Designing a nanobody against an XRE family transcriptional regulator

The site on this regulator from Methanomicrobiales posed a problem of mixed chemistry. Lysines and arginines lay among methionines and other nonpolar residues, so a binder had to cover greasy surface while leaving charged groups either paired or in water.

Target sequence: MPRKNKAIVRRLMKKGFDARMSKHIKLVFMYNGCDTGIRTWVSHGTKEISDRLLSRMAEQLNLSRQQFLDLIDCRLDEAGLVAVYKEMHLL

Starting nanobody: QVQLQESGGGLVQPGGSLRLSCAASGSLSSIWFMGWYRQPPGKQREWVATIFRNGGIAYADSVKGRFAISRDNAKNTVYLQMNDLKPEDTAVYYCNALDARGESWGQGTQVTVSS

Here is the predicted structure of the unmutated complex.
Amino acid sequence: MPRKNKAIVRRLMKKGFDARMSKHIKLVFMYNGCDTGIRTWVSHGTKEISDRLLSRMAEQLNLSRQQFLDLIDCRLDEAGLVAVYKEMHLL
Amino acid sequence: QVQLQESGGGLVQPGGSLRLSCAASGSLSSIWFMGWYRQPPGKQREWVATIFRNGGIAYADSVKGRFAISRDNAKNTVYLQMNDLKPEDTAVYYCNALDARGESWGQGTQVTVSS
Repeated sequence: MPRKNKAIVRRLMKKGFDARMSKHIKLVFMYNGCDTGIRTWVSHGTKEISDRLLSRMAEQLNLSRQQFLDLIDCRLDEAGLVAVYKEMHLL
Repeated sequence: QVQLQESGGGLVQPGGSLRLSCAASGSLSSIWFMGWYRQPPGKQREWVATIFRNGGIAYADSVKGRFAISRDNAKNTVYLQMNDLKPEDTAVYYCNALDARGESWGQGTQVTVSS
């Protein structure tokens, strides 16, 4: 399901991601005030993100495509994301 | 949701300058980033410039060195200074903001660069 870049940015920023300036909008997951190294990016454009780009973002965030969709559709909250990352030993 | 009002558009000759303004309905400190987009005739809306809450700035390659984005927190206003304007810069220019409540757009202001 396509989704607009800014909606994805907003959803991730509400779930512990920090946005950083670059040619793209960089999104970095922060945990206990620290940069986790778990990051992705979107362009500044207004188009809906393609399924290919959604899969790339999921991969960059160490998530399955379905887990990433659950995250941006608010079926997976920040606490749930932290639990996933702890199980993977990334946190 | 923040309300945005653009002004400053108009007709200008090639090589000329314009300054666009975007007034926000609330404090800029609550807005994560603001920016400018434009829609040329018959084309899709395209990104121009963004200013982040912490002061970081990014530009599209097509406007680097000619356009400058800035803000005045006391006036809750973001500006786009457009210098060395070219016919290709002809477009409706839109102000855009993103905060926790969502994305907001202004109504647009027409910029026409014509010889």

Every structure and outcome described here came from computational prediction, and none was measured at the bench. Residues are numbered sequentially along each chain, without a standard antibody scheme.

The target presented K6, V9, R10, M13 and K14 on helical surface, A19, R20, M21 and I25 on strands, and S22, K23, H44, T46 and K47 in loops. The starting nanobody met the helix mainly with CDR1 and CDR3, reached target M21 and H44 with CDR2, and set its framework against the loops. It served as the first lead, and each candidate was made from the current lead and compared with it.

1. The substitutions W32R in CDR1 and A100Y in CDR3 were predicted to impair binding severely. W32 had rested against target R10 and M13, while the backbone of A100 hydrogen-bonded to R10. The candidate had no reliable bound arrangement. An arginine beside target R10 may have been repelled, or the tyrosine may have been too large, but the two effects could not be separated. The lead was unchanged.

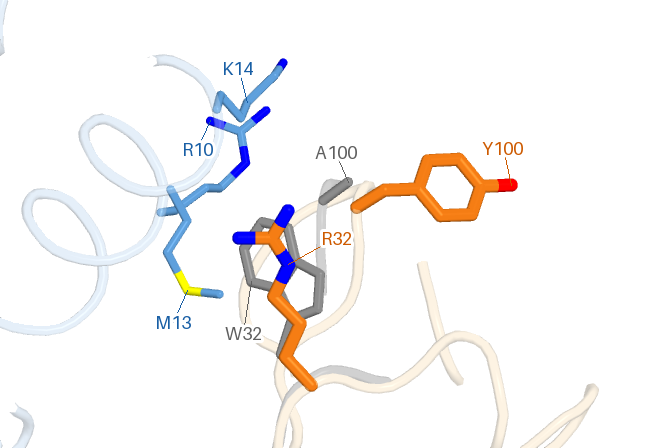
W32R and A100Y, laid onto the earlier pose near target R10, M13 and K14, with old side chains gray, new ones orange and target residues blue. Here and below, any dashes link polar atoms that lie close in one sampled model; the text follows the consensus of the predictions, so the two can differ.

2. With N96A in CDR3, predicted binding was weaker. The asparagine had hydrogen-bonded to target K6, which an alanine side chain cannot do, and the complex could no longer be modelled with confidence. This suggested that the lysine needed a polar partner here, and N96 stayed.

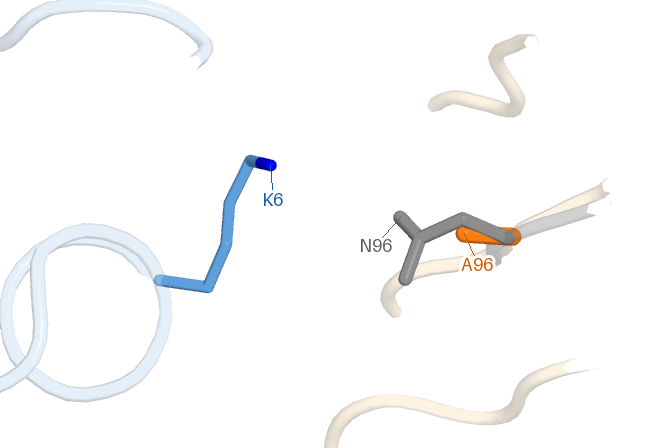
N96A beside target K6.

3. Two CDR2 substitutions, G56E and A58S, were together favored by the calculation. G56 had only grazed target M21, and A58 had grazed target S22 and H44. Now both new side chains lay against M21, with E56 hydrogen-bonding to its backbone and S58 to the backbone of S22. Better coverage of this segment plausibly helped, though neither substitution could be credited alone. This candidate became the current lead.

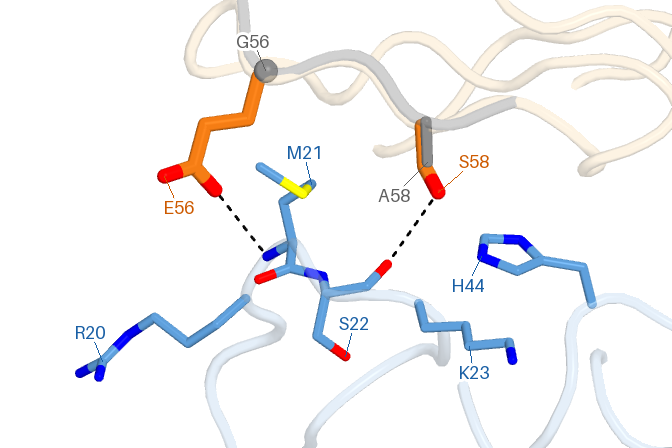
G56E and A58S with target R20, M21, S22, K23 and H44.

4. For F52G and S58L, both in CDR2, the predicted effect was negative. F52 had covered target R20, M21 and H44, whereas glycine made no lasting contact. L58 leaned on target S22, K23 and H44 but gave up serine's hydrogen bond. Binder F33 and T50 picked up M21, while F33 left target V9, M13 and I25. Removing the ring may have left a gap that these shifts filled poorly. Neither substitution was kept.

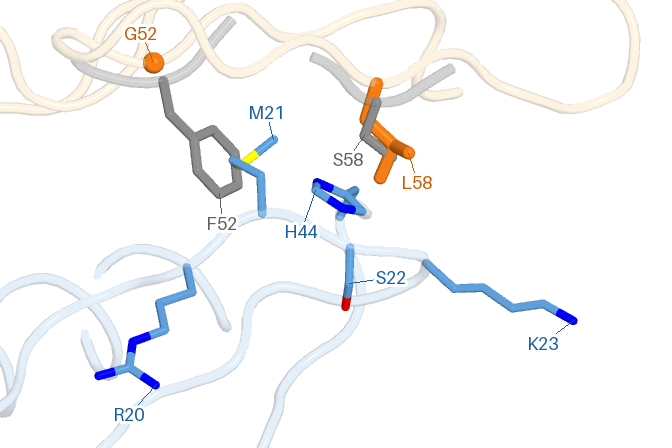
F52G and S58L with target R20, M21, S22, K23 and H44.

5. Combining F33L in CDR1 with D99R in CDR3 left predicted binding about the same. Phenylalanine had touched target V9, M13, A19 and I25, while leucine met K6 instead. Position 99 stayed at the fringe of target R10 with either charge. Elsewhere, binder W32 reached target K14 and binder R53 formed a salt bridge with target D18. Gains and losses may have cancelled, and the lead stood.

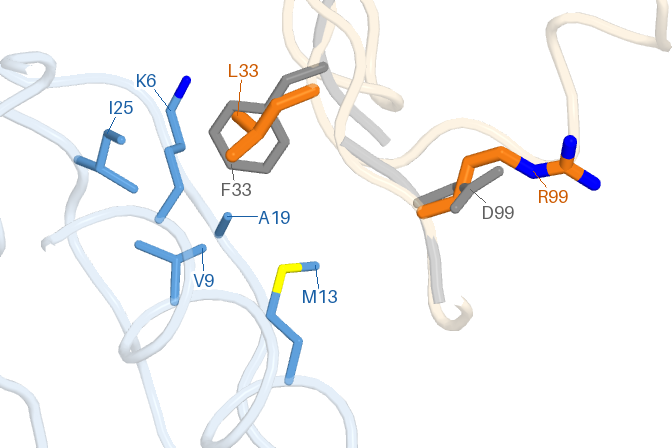
F33L and D99R, shown with target K6, V9, M13, A19 and I25.

6. The CDR2 substitution I57V had a neutral predicted effect. Both side chains made only glancing contact with target M21, so the missing carbon probably mattered little to the interface. Binder T50 gained contact with M21 without evident benefit, and I57 was retained.

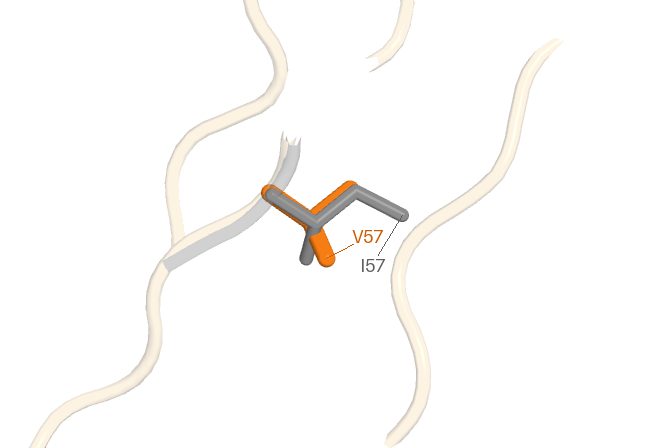
I57V, with no target residue close enough to be drawn.

7. The CDR3 pair L98D and D99T was strongly disfavored by the calculation. L98 had nestled against target K6, V9 and R10, with D99 only skirting R10, and no dependable pose remained. Lysine and arginine have long hydrocarbon stems, which together with valine can form a nonpolar seat. Aspartate probably suited that seat poorly despite the nearby positive charges, although D99T may have contributed. Both were dropped.

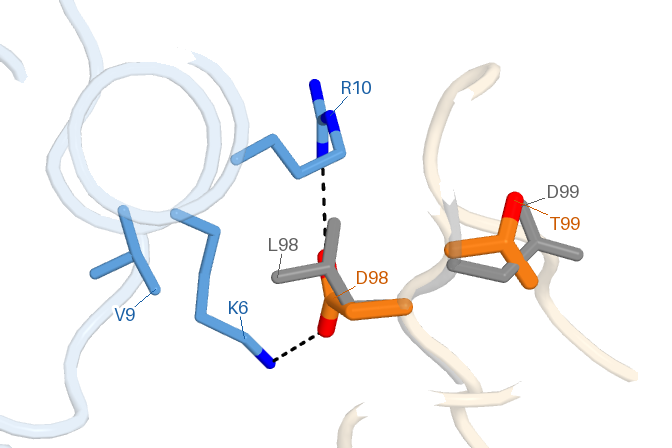
L98D and D99T, shown with target K6, V9 and R10.

8. On its own, F52L in CDR2 was predicted to strengthen binding greatly. Phenylalanine had contacted target R20, M21 and H44; leucine kept R20 and M21 and exchanged H44 for A19. Binder T50 also moved its packing from H44 to M21. A smaller, branched side chain apparently fitted the strand better than a flat ring did. The candidate became the current lead.

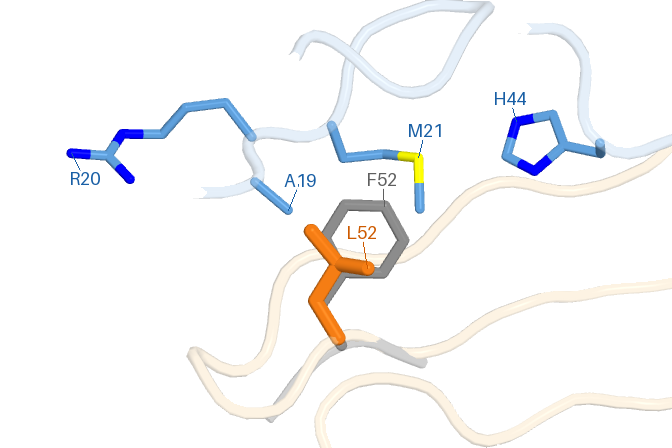
F52L with target A19, R20, M21 and H44.

9. Predicted binding was much weaker after S58D in CDR2. Serine and aspartate both lay against target M21, so the contacts did not explain the loss. One possibility was the cost of stripping water from a carboxylate beside methionine, with no salt bridge to repay it. S58 stayed in the lead.

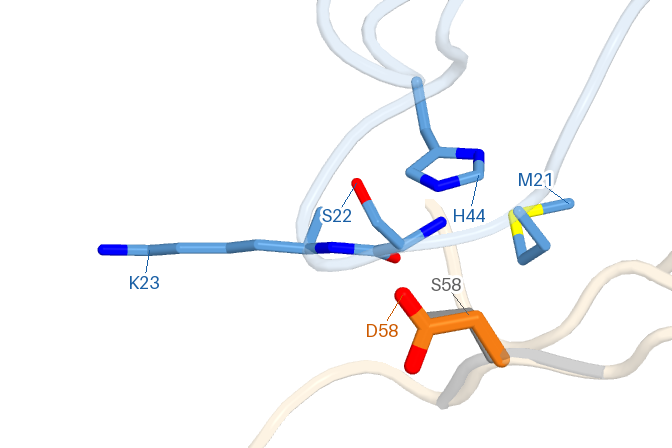
S58D with target M21, S22, K23 and H44.

10. I57L in CDR2 and L98D in CDR3 together had a strongly negative predicted effect. I57 had been marginal to target M21, whereas L98 had sat on target K6 and V9. The model could not place this candidate confidently. Since L98D was shared with candidate 7, and position 57 had tolerated valine, the aspartate was the likelier cause, though it was not tested alone. The lead was kept.

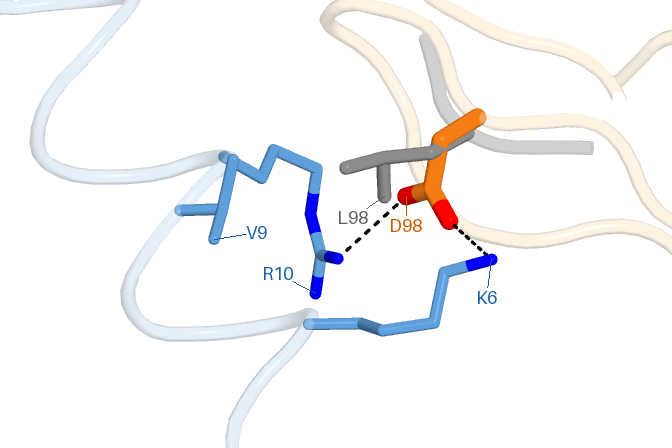
L98D with target K6, V9 and R10.

11. F33L in CDR1, this time alone, was predicted to improve binding. The ring had spanned target V9, M13, A19 and I25, while leucine touched just I25, and binder T50 regained its packing against target H44. A smaller side chain may have let neighboring residues settle more closely. The contrast with candidate 5 could have reflected either the absence of D99R or the presence of L52. This became the current lead.

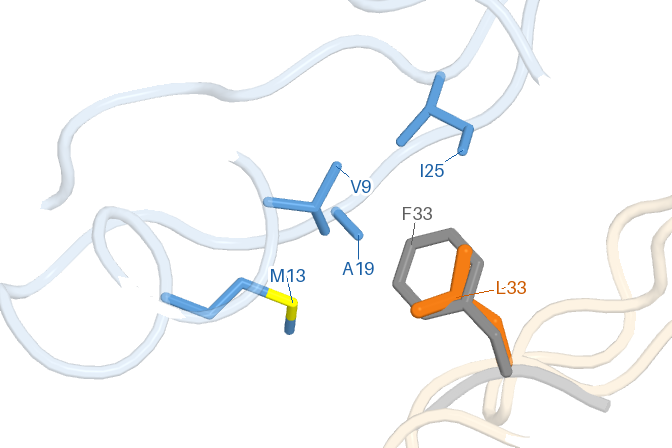
F33L with target V9, M13, A19 and I25.

12. The calculation was essentially indifferent to S58A in CDR2 combined with G102A in CDR3. Alanine 58 kept the contact with target M21 but lost the hydrogen bond that serine made in this lead, to the backbone of target K23. Position 102 remained peripheral to target R10, and binder W32 gained target K14. The serine hydroxyl seemed dispensable, unless the other changes had compensated. Neither substitution was carried forward.

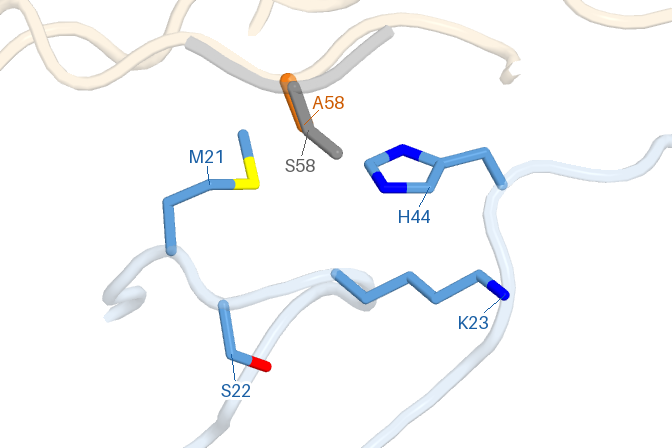
S58A with target M21, S22, K23 and H44.

13. W32F in CDR1 with L52F in CDR2 was predicted to weaken binding sharply. F32 kept tryptophan's contacts with target R10 and M13, and F52 added target I25 and H44 to those of leucine. However, binder T50 and S58 both lost target M21, and the S58 hydrogen bond moved from target K23 to S22. New contacts of binder L33 with target K6 and binder R53 with target D18 did not make up the difference. Given candidate 8, the restored ring probably crowded this region, though W32F may have shared responsibility. The lead stood.

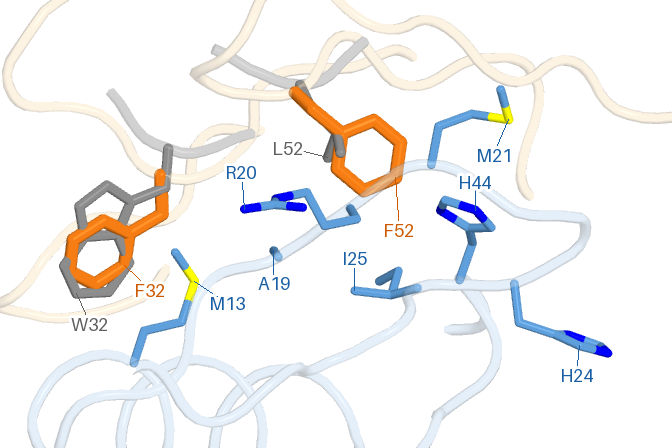
W32F and L52F with target M13, A19, R20, M21, I25 and H44.

14. With E56I and S58G in CDR2, predicted binding was far weaker. I56 still lay against target M21 but could not hydrogen-bond to its backbone. G58 nearly lost M21 and gave up the bond to the backbone of target K23. Binder T50 also let go of target H44, and binder L52 of target A19. The disturbance thus seemed to spread across CDR2, without showing which substitution had started it. Both were discarded.

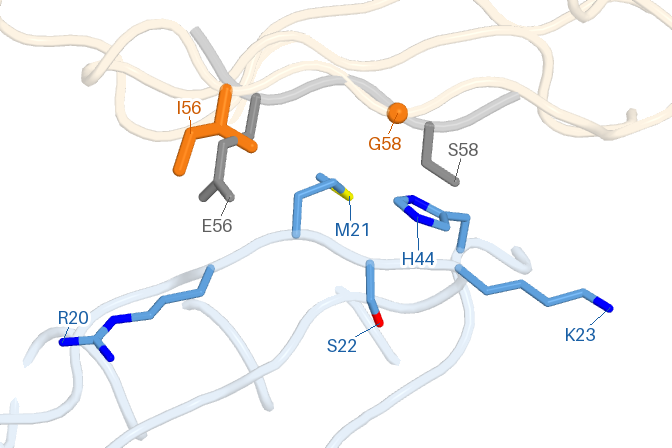
E56I and S58G with target R20, M21, S22, K23 and H44.

15. L33Y in CDR1 was disfavored by the calculation. Tyrosine kept leucine's contact with target I25 and extended to target K6 and V9, yet its hydroxyl found no hydrogen-bond partner on the target. As with phenylalanine, wider contact came with a poorer prediction, suggesting that an aromatic ring was too bulky here. L33 remained.

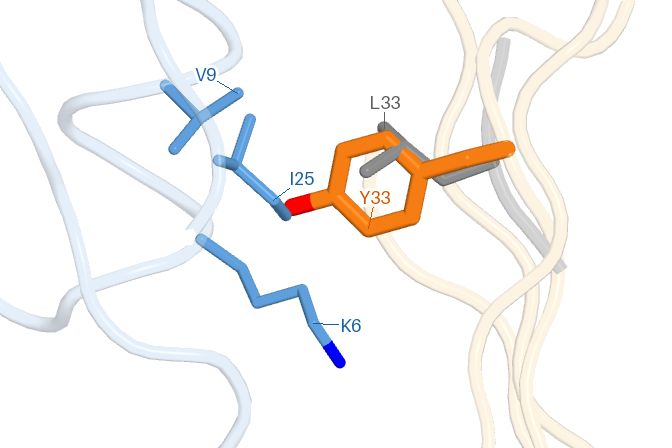
L33Y with target K6, V9 and I25.

16. Reverting CDR2 position 56 with E56G made little predicted difference to binding. The glutamate's packing and backbone hydrogen bond at target M21 disappeared, but binder N54 formed a hydrogen bond to the backbone of target A19, perhaps in compensation. Binder L33 shifted from target I25 to K6. Loss of the glutamate alone therefore seemed unlikely to explain candidate 14. The lead retained E56.

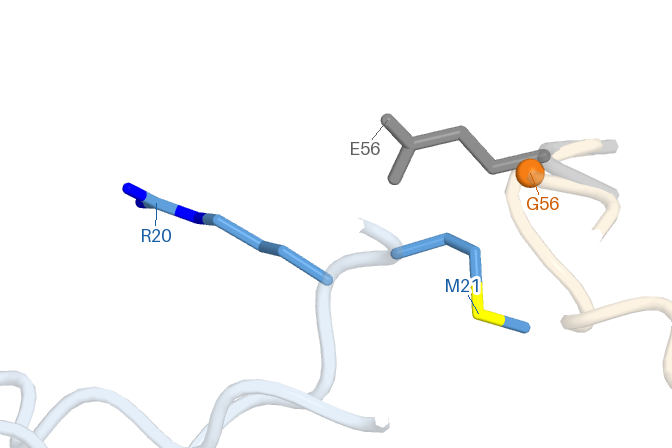
E56G with target R20 and M21.

17. The predicted effect of T50N in CDR2 together with N96W in CDR3 was strongly negative. T50 had touched target M21 and H44 and hydrogen-bonded to the histidine, while N96 had bonded to target K6. No trustworthy complex emerged. Tryptophan removed the same lysine partner as candidate 2 and added considerable bulk, but the role of T50N could not be isolated. The lead was unchanged.

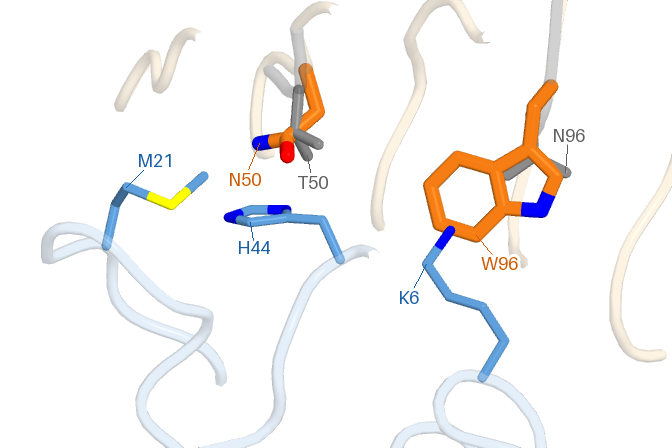
T50N and N96W, laid onto the earlier pose with target K6, M21 and H44.

18. L98W in CDR3 was predicted to impair binding heavily. Leucine had fitted against target K6, V9 and R10, whereas the tryptophan candidate had no well-defined pose. Read alongside the aspartate candidates, this suggested that the position required moderate size as well as nonpolar character. L98 was kept.

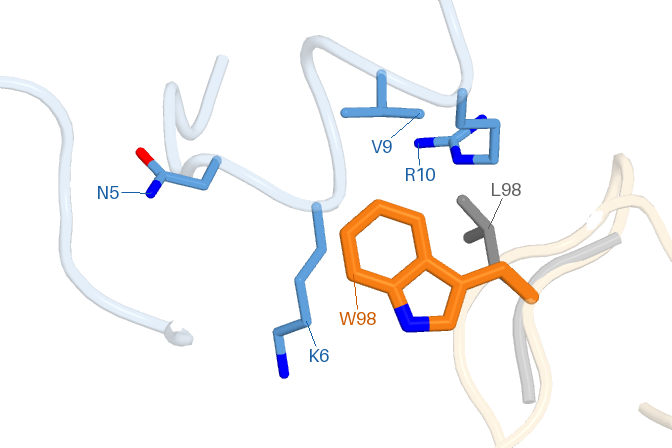
L98W with target N5, K6, V9 and R10.

19. L52I in CDR2 left predicted binding essentially unchanged. Isoleucine met target A19, R20 and M21 just as leucine had, so aliphatic character and size seemed to matter more than the branch point. Binder L33 gained target K6 and binder R53 paired with target D18, with no net advantage. The lead kept L52.

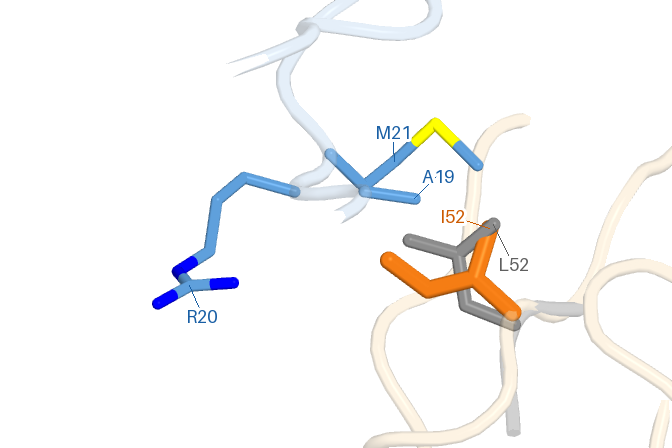
L52I with target A19, R20 and M21.

The best design overall was candidate 11, which carried F33L, F52L, G56E and A58S. Its predicted binding was far stronger than that of the starting nanobody, and its interface was modelled with confidence.

Final nanobody: QVQLQESGGGLVQPGGSLRLSCAASGSLSSIWLMGWYRQPPGKQREWVATILRNGEISYADSVKGRFAISRDNAKNTVYLQMNDLKPEDTAVYYCNALDARGESWGQGTQVTVSS

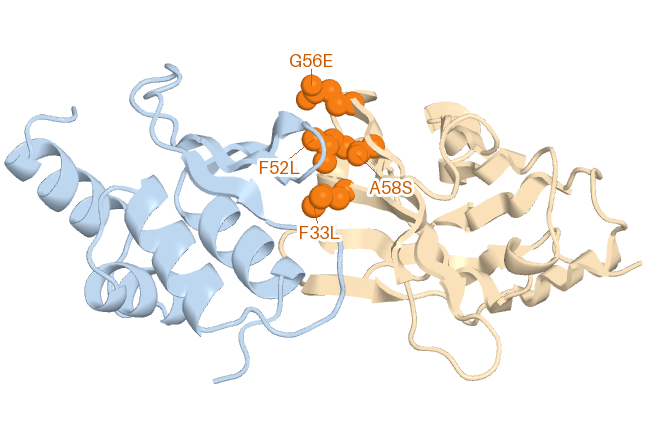
The whole final complex, with the target pale blue, the binder pale orange and side chains that differ from the start shown as orange spheres.

Against this target, the predictions favored medium-sized aliphatic side chains at three binder positions: leucine at 33 against target I25, leucine or isoleucine at 52 against target A19, R20 and M21, and leucine at 98 against target K6, V9 and R10. They also favored keeping N96 as a polar partner for target K6. At binder position 58, a small uncharged side chain, serine or probably alanine, suited target M21, while position 56 accepted glutamate or glycine.

Other binder contacts persisted without being tested singly. W32 covered target R10 and M13, the A100 backbone bonded to R10, T50 bonded to target H44, and Y37 and E103 joined N96 around target K6. In the framework, binder Q44, W47 and W105 met target K47, H44 and T46, respectively, while binder K64 sat near the like charge of target K23.

The calculations argued against aromatic rings at binder positions 33, 52 and 98, and against aspartate at 58 and probably 98. On this basic surface, they rewarded a close fit of modest side chains more consistently than added bulk or added negative charge.